Researcher: How can an antibody grip a surface where acidic loops lie beside lysines and arginines, so that a charge suited to one patch may repel the next? The target is a PRC-barrel domain-containing protein from Tersicoccus.

Target sequence: MSPDIRIDSLLGRTVLDEAGEKVGKIGQVYLDNENGAPTWVTVKTRGKHAFVPIGLLGHTDDGATVPFSAEVLKDSPEVDVAKDLNRGREDVLYRYYGVTREQADQRASEAGHRYVRPGADDGDSLR

Starting antibody Fv: VH: EVQLQQSGTVLARPGASVKMSCEASGYTFTDHAIHWLKKRPGQGLEWIGTINIDKGAASYNQRFKGKAKLTAVTSTSTAYMELSSLTNEDSAVYYCTRWYPIDNGAAGFGYWGQGTTLTVSS VL: DIQMTQTTSSLSASLGDRVTISCRASQDVDNELTWYQQKPDGTVKLLIYYASNLYSGVPSRFSGSGSGTDYSLTISNLEQEDVANYFCQQDDESPLTFGGGTKLEIK

Predicted complex (target, then binder):
Amino acid sequence: MSPDIRIDSLLGRTVLDEAGEKVGKIGQVYLDNENGAPTWVTVKTRGKHAFVPIGLLGHTDDGATVPFSAEVLKDSPEVDVAKDLNRGREDVLYRYYGVTREQADQRASEAGHRYVRPGADDGDSLR
Amino acid sequence: EVQLQQSGTVLARPGASVKMSCEASGYTFTDHAIHWLKKRPGQGLEWIGTINIDKGAASYNQRFKGKAKLTAVTSTSTAYMELSSLTNEDSAVYYCTRWYPIDNGAAGFGYWGQGTTLTVSS
Amino acid sequence: DIQMTQTTSSLSASLGDRVTISCRASQDVDNELTWYQQKPDGTVKLLIYYASNLYSGVPSRFSGSGSGTDYSLTISNLEQEDVANYFCQQDDESPLTFGGGTKLEIK
Repeated sequence: MSPDIRIDSLLGRTVLDEAGEKVGKIGQVYLDNENGAPTWVTVKTRGKHAFVPIGLLGHTDDGATVPFSAEVLKDSPEVDVAKDLNRGREDVLYRYYGVTREQADQRASEAGHRYVRPGADDGDSLR
Repeated sequence: EVQLQQSGTVLARPGASVKMSCEASGYTFTDHAIHWLKKRPGQGLEWIGTINIDKGAASYNQRFKGKAKLTAVTSTSTAYMELSSLTNEDSAVYYCTRWYPIDNGAAGFGYWGQGTTLTVSS
Repeated sequence: DIQMTQTTSSLSASLGDRVTISCRASQDVDNELTWYQQKPDGTVKLLIYYASNLYSGVPSRFSGSGSGTDYSLTISNLEQEDVANYFCQQDDESPLTFGGGTKLEIK
């Protein structure tokens, strides 16, 4: 059983692509307005904040991983990090990555990734 | 202890191909990517590329696309690099390396092979 | 590609000296800067990551500093075991690139 991952520990975490190349660092974590669960991360690269569904992240000792090449991340749709991520923008991003939200969430669940919020009770987990 | 053991010195002719190896021990081979570097005398290191051992996916420095091919065999814990169409510019010492993990991910190349010397003679 | 420049290729100093080795990037690398030590026998050690953090087990007489495009490695109280080649590396932008190195000798 994988250990719980604190959401605040994601900030600044190294992101590796499918080949093991560093492609950036996690800049921001987006949370669902209703249940507080993490939904998206941004990967900070020079000149861009790329959005990735949190369900697609893997985690290793070397960093967080994405299941695609650095080029996929570089070419991802531009979204203004200063604005709320609306359903239309989310749909564009999910289509780009070739997954539904449900598929990404299932992948994370099968890998055993559980995220806990900073400042919440230590026993809380995100299902 | 983590060790990366590289294959021995190679002498080759222009136009030939060479395949060199990097045998890993002391850790779970599929858990960490292997990176390859080139060192020519009087110059800095150049990053050639990396391979994810578990998936076999490779990423290359654009300068080495078509020159280098990275593969791995998990049953023998060995990564390979093949260099093709050799020229004098390929004469160098080649290193395999692995990232060193820290609390917030990887922090650089912490484990290095001893290097493989390739000499391409005209 | 980001060019990493170490203008001093060799440096000679005395035991107990304080030396500073410079590394300049052709563009801001956002402190994604690593320092390595390669001993004469060929072994390589990580010294500094993220421009200024010591890797575990590295003596405190090593320190890293800088930001933006200009970075430095400082070795205080130089010891015989510090005879090595010192080189920097950025990983802010692919491809990873390295400085040419600075060979440190003790007279």

Modeller: Charges need local partners, and exposed backbone offers hydrogen bonds too. All structures and outcomes here are model predictions rather than experimental findings. Numbering is sequential along each chain, and the template is the best design so far.

Researcher: What happens with heavy-chain S59K and light-chain D91R/S94E?

Modeller: They are predicted to be severely damaging, leaving no reliable pose. In the template, both serines hydrogen-bond to target Glu21, and light-chain Asp91 forms a salt bridge with target Lys22. The light-chain mutations would put like charges against both partners, a plausible cause.

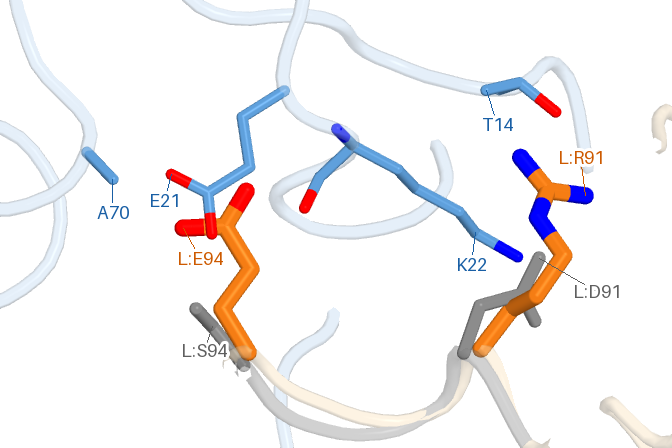
Light-chain D91R/S94E overlaid on the template pose near target Glu21 and Lys22, with old side chains gray, new ones orange and target residues blue. Only one of the repeated predictions is pictured each time, with dashes for its possible hydrogen bonds; only those that persist from model to model count as bonds in the text.

Researcher: And heavy-chain W99R with light-chain Y50Q/D91Q?

Modeller: This scores far below the template, with no dependable placement. Heavy-chain Trp99 only grazes target Gly20, Lys22 and Asp62, so arginine would enter mixed charges. The glutamines replace a hydrogen-bond partner of target Thr14 and the salt-bridge partner of Lys22. Blame cannot be divided.

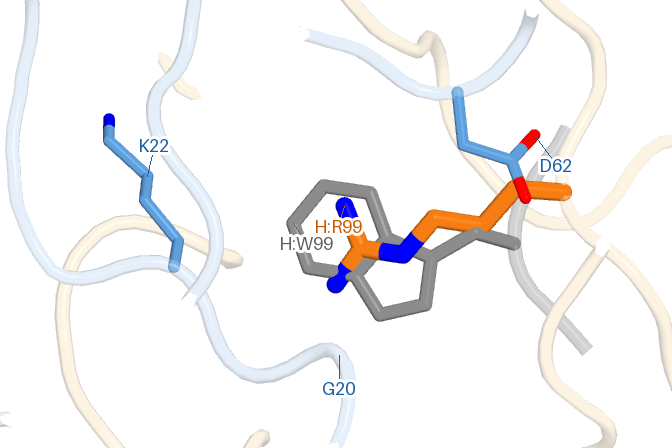
Heavy-chain W99R with target Gly20, Lys22 and Asp62.

Researcher: What about heavy-chain A106P and light-chain Y55A?

Modeller: The modelled interaction gets much weaker, and the pose becomes uncertain. Heavy-chain Ala106, in CDR-H3, rests against target Asp62 and shares a backbone hydrogen bond with it. Proline restricts backbone shape, but light-chain Tyr55, despite lacking steady target contact, could also matter by supporting nearby loops.

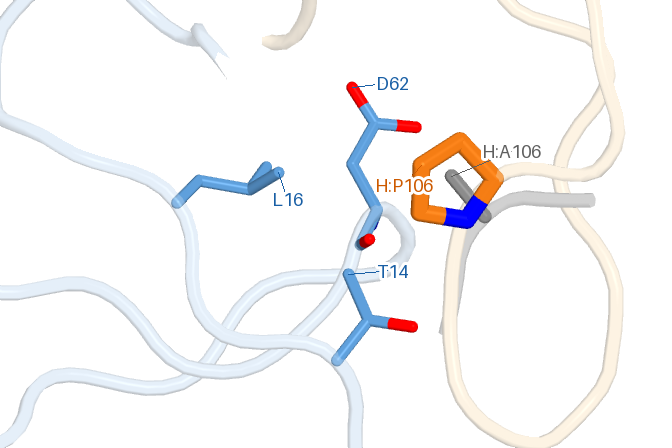
Heavy-chain A106P with target Thr14, Leu16 and Asp62.

Researcher: How does heavy-chain I51Y/P101R/N104G fare?

Modeller: The predicted effect is strongly negative, with no clear binding mode. In the template's heavy chain, Ile51 skims target Ala19, Pro101 lies against target Asp61, and Asn104 hydrogen-bonds to the backbone of target Gly12 and Thr14. Removing proline and adding glycine may loosen CDR-H3.

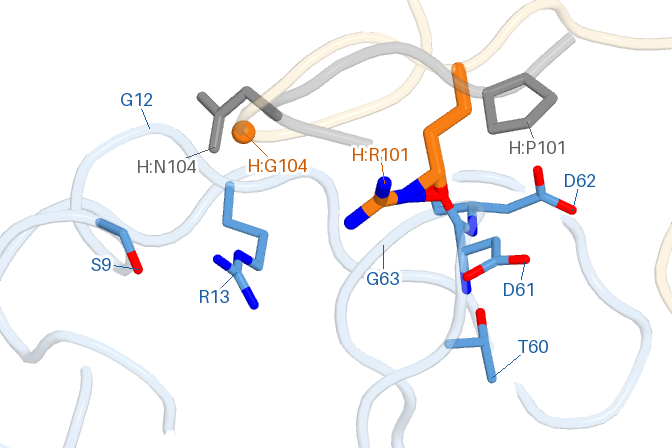
Heavy-chain P101R/N104G near target Gly12, Arg13 and Asp61.

Researcher: And heavy-chain A58F/P101H with light-chain Y50T?

Modeller: It scores below the template. Heavy-chain Phe58 only brushes target Ala19, as alanine does, and His101 keeps the contact with target Asp61. Heavy-chain Ser59 gains packing against target Glu21, but light-chain Thr50 loses tyrosine's hydrogen bond to target Thr14. That shorter reach may explain the decline.

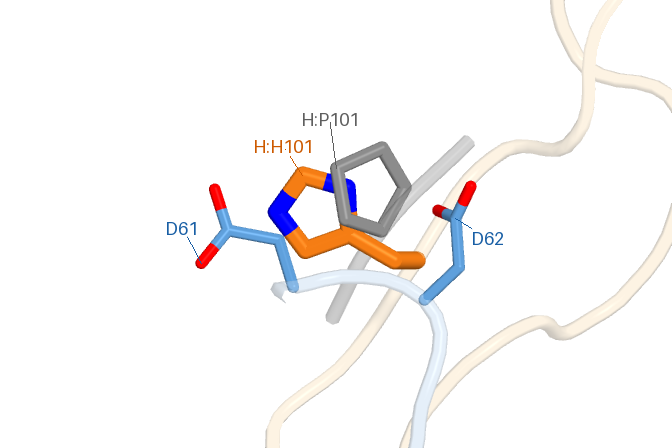
Heavy-chain P101H beside target Asp61 and Asp62.

Researcher: What do heavy-chain A58S/A106G and light-chain Q27E do?

Modeller: They are predicted to be highly damaging, and no pose is trustworthy. Heavy-chain Ala58 and light-chain Gln27 hardly reach target Ala19 and Arg46, respectively. Glycine removes the methyl group lying against target Asp62 and might make CDR-H3 too flexible.

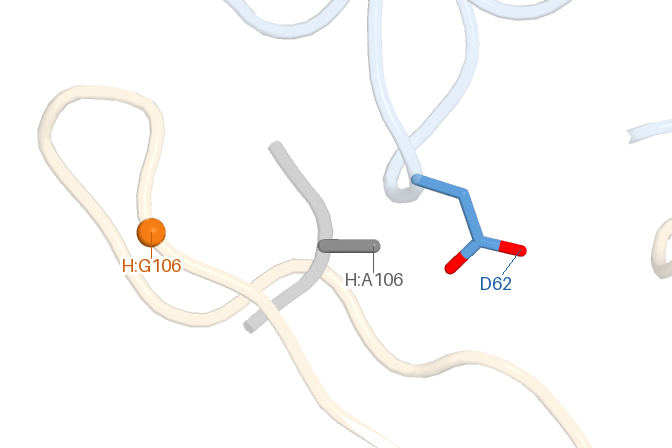
Heavy-chain A106G overlaid on the template pose beside target Asp62.

Researcher: What about light-chain D30E/E93W?

Modeller: The modelled interaction weakens sharply, without a settled pose. Light-chain Asp30 pairs with target Lys44 in the template, while Glu93 sits at the edge of target Arg46. Lengthening one acid and replacing the other with a bulky ring may mismatch this basic patch.

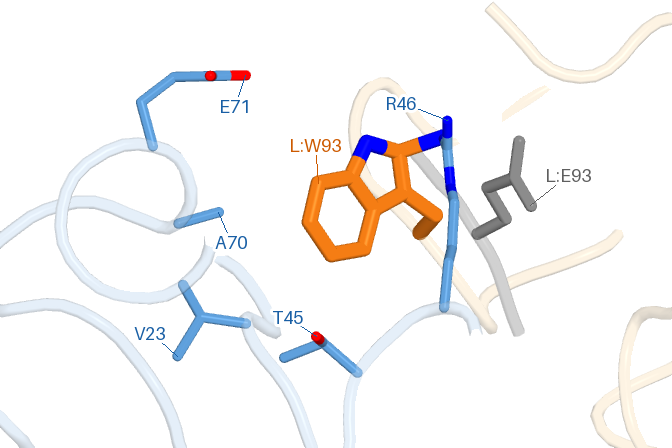
Light-chain E93W near target Thr45, Arg46 and Glu71.

Researcher: And heavy-chain W99F/G105N/A106P?

Modeller: This is predicted to be advantageous and becomes the template. In the heavy chain, Phe99 now packs against target Asp62. Asn105 turns glycine's glancing contacts into packing against target Arg13 and hydrogen bonds to Thr14's side chain and backbone and Asp61's backbone. Pro106 gives up target Asp62 to rest on Thr14, and Asn104 trades its bonds to target Gly12 and Thr14 for a backbone bond with Gly63. Light-chain Asp91 exchanges packing on target Lys22 for a backbone hydrogen bond.

A106P also appears in the damaging Y55A design, so its value may depend on its companions. No single mutation can take the credit.

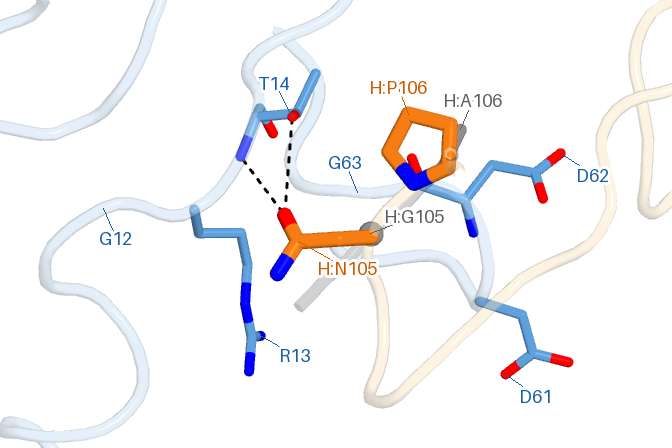
Heavy-chain G105N/A106P near target Arg13, Thr14, Asp61 and Asp62.

Researcher: How about heavy-chain D31Y/F99D and light-chain D30N?

Modeller: The design falls far below the new template and has no convincing pose. Heavy-chain Asp31 and light-chain Asp30 make only marginal contact here, with target Asp62 and Lys25 respectively. F99D replaces a ring packed against Asp62 with a like charge, which could repel it.

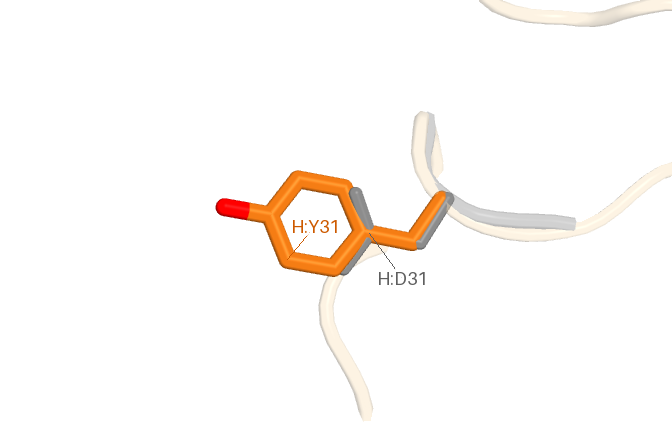
Heavy-chain D31Y overlaid on the template pose, with no target residue close enough to draw.

Researcher: What follows from heavy-chain I102V and light-chain D91N?

Modeller: The predicted effect is positive, and both carry forward. Neither isoleucine nor valine at heavy-chain 102 steadily touches the target, and light-chain Asn91 keeps the backbone hydrogen bond to target Lys22. The contacts do not explain the gain, though a negative charge at 91 appears dispensable in this template.

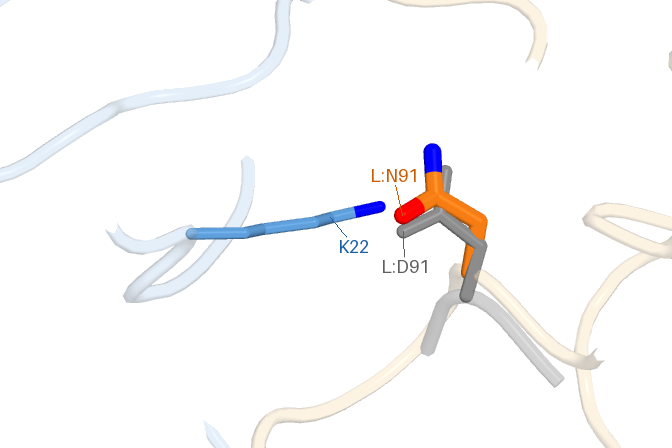
Light-chain D91N beside target Lys22.

Researcher: And heavy-chain D31W/A57D with light-chain D92T?

Modeller: The modelled interaction gets far weaker, leaving the placement unresolved. Heavy-chain Ala57 nestles against target Glu18 and Ala19, where aspartate could be repelled. The two replaced aspartates have only faint contacts, heavy-chain Asp31 with target Asp62 and light-chain Asp92 with target Lys22 and Lys25.

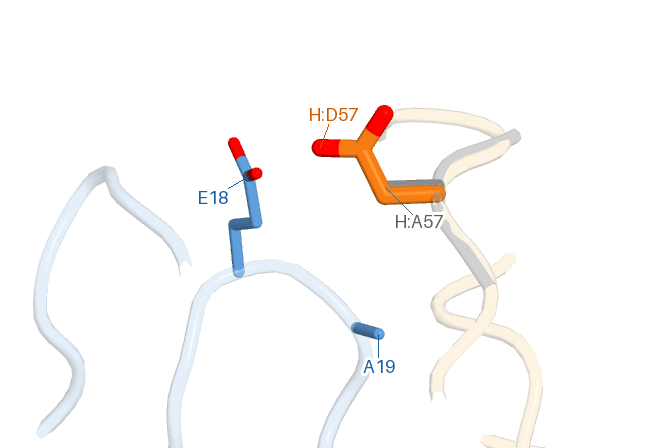
Heavy-chain A57D overlaid on the template pose near target Glu18 and Ala19.

Researcher: What about heavy-chain S59L/N104T and light-chain S94G?

Modeller: These are predicted to be very damaging, with no credible pose. Both serines pack against and hydrogen-bond to target Glu21, and neither replacement has a hydroxyl. Branched threonine might also disturb heavy-chain Asn104's fit against target Arg13 and Gly63.

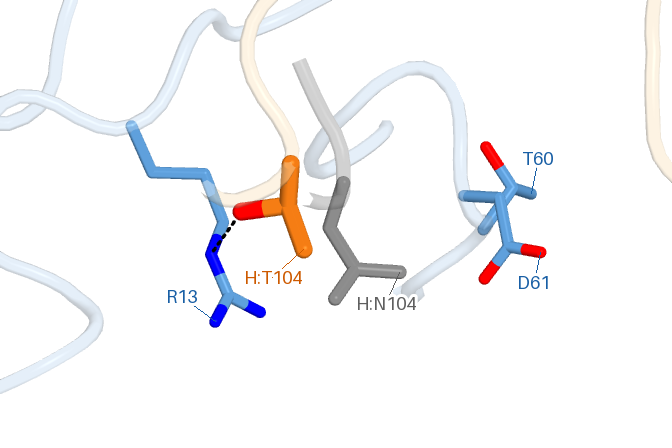
Heavy-chain N104T near target Arg13, Thr60 and Asp61.

Researcher: And heavy-chain K55F/N104F with light-chain S94E?

Modeller: The predicted effect is heavily negative, and the pose is again uncertain. Heavy-chain Lys55 scarcely meets target Glu18 and Pro67. Likelier causes are a ring crowding Asn104's place by target Arg13 and a glutamate facing target Glu21.

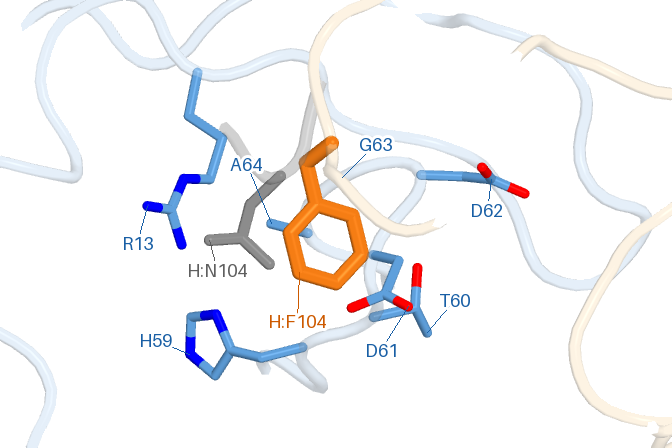
Heavy-chain N104F overlaid on the template pose near target Arg13, Asp61 and Gly63.

Researcher: How do heavy-chain N104H and light-chain E93R/S94R compare?

Modeller: They score far below the template, without a reliable pose. Light-chain Glu93 by now forms a salt bridge with target Arg46, which arginine would turn into repulsion. Arg94 complements target Glu21 in charge but may be too large, and histidine may alter heavy-chain 104's fit against target Arg13.

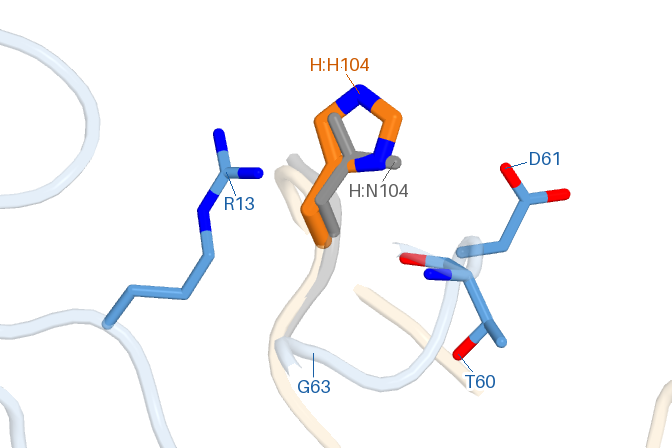
Heavy-chain N104H near target Arg13, Asp61 and Gly63.

Researcher: What about heavy-chain D54E and light-chain D92E/L96A?

Modeller: The modelled interaction gets stronger, and all three are kept. Where light-chain Asp92 only grazes the lysines, Glu92 makes a salt bridge with target Lys25 and a backbone hydrogen bond to target Lys22. Its extra reach plausibly helps. Heavy-chain 54 and light-chain 96 lack steady target contact before and after, but indirect contributions remain possible.

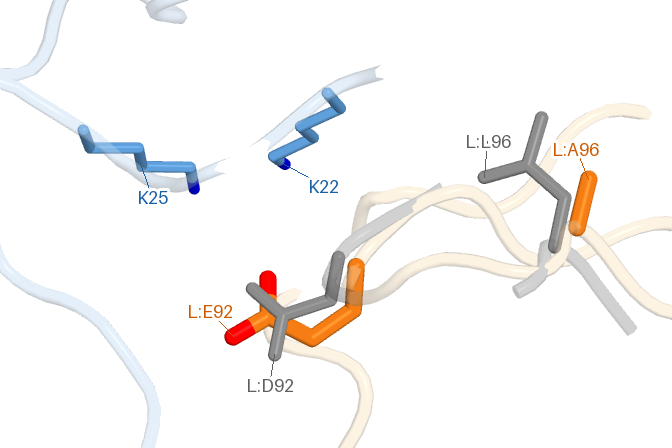
Light-chain D92E/L96A with target Lys22 and Lys25.

Researcher: Which design is best overall?

Modeller: That one, carrying heavy-chain D54E/W99F/I102V/G105N/A106P and light-chain D91N/D92E/L96A. It scores far above the start, with a confidently predicted interface.

Final sequence: VH: EVQLQQSGTVLARPGASVKMSCEASGYTFTDHAIHWLKKRPGQGLEWIGTINIEKGAASYNQRFKGKAKLTAVTSTSTAYMELSSLTNEDSAVYYCTRFYPVDNNPAGFGYWGQGTTLTVSS VL: DIQMTQTTSSLSASLGDRVTISCRASQDVDNELTWYQQKPDGTVKLLIYYASNLYSGVPSRFSGSGSGTDYSLTISNLEQEDVANYFCQQNEESPATFGGGTKLEIK

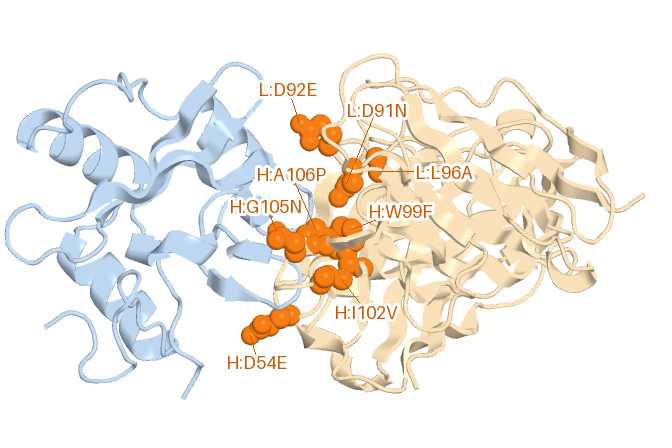
The final complex, with the target pale blue, the binder pale orange and side chains that differ from the start as orange spheres.

Researcher: What does this target want from a binder?

Modeller: The predictions favor light-chain acids at 30, 32, 92 and 93 facing target Lys22, Lys25 and Arg46, with neutral Asn91 bonding through its backbone. Around target Glu21 they favor small hydroxyl side chains at heavy-chain 59 and light-chain 94, with packing from heavy-chain Trp47 and Thr50. Heavy-chain Thr50, Asn52 and Ala57 supply compact, neutral partners for target Glu18 and Ala19.

Across target Arg13, Thr14 and Asp61 to Gly63, they favor packing from heavy-chain Phe99, Pro101 and Pro106, and hydrogen bonds from His32, Asn104 and Asn105. They disfavor designs that confront like charges, lose the serines at Glu21 or replace Asn104, although every such change comes with others, so these rules remain inferences.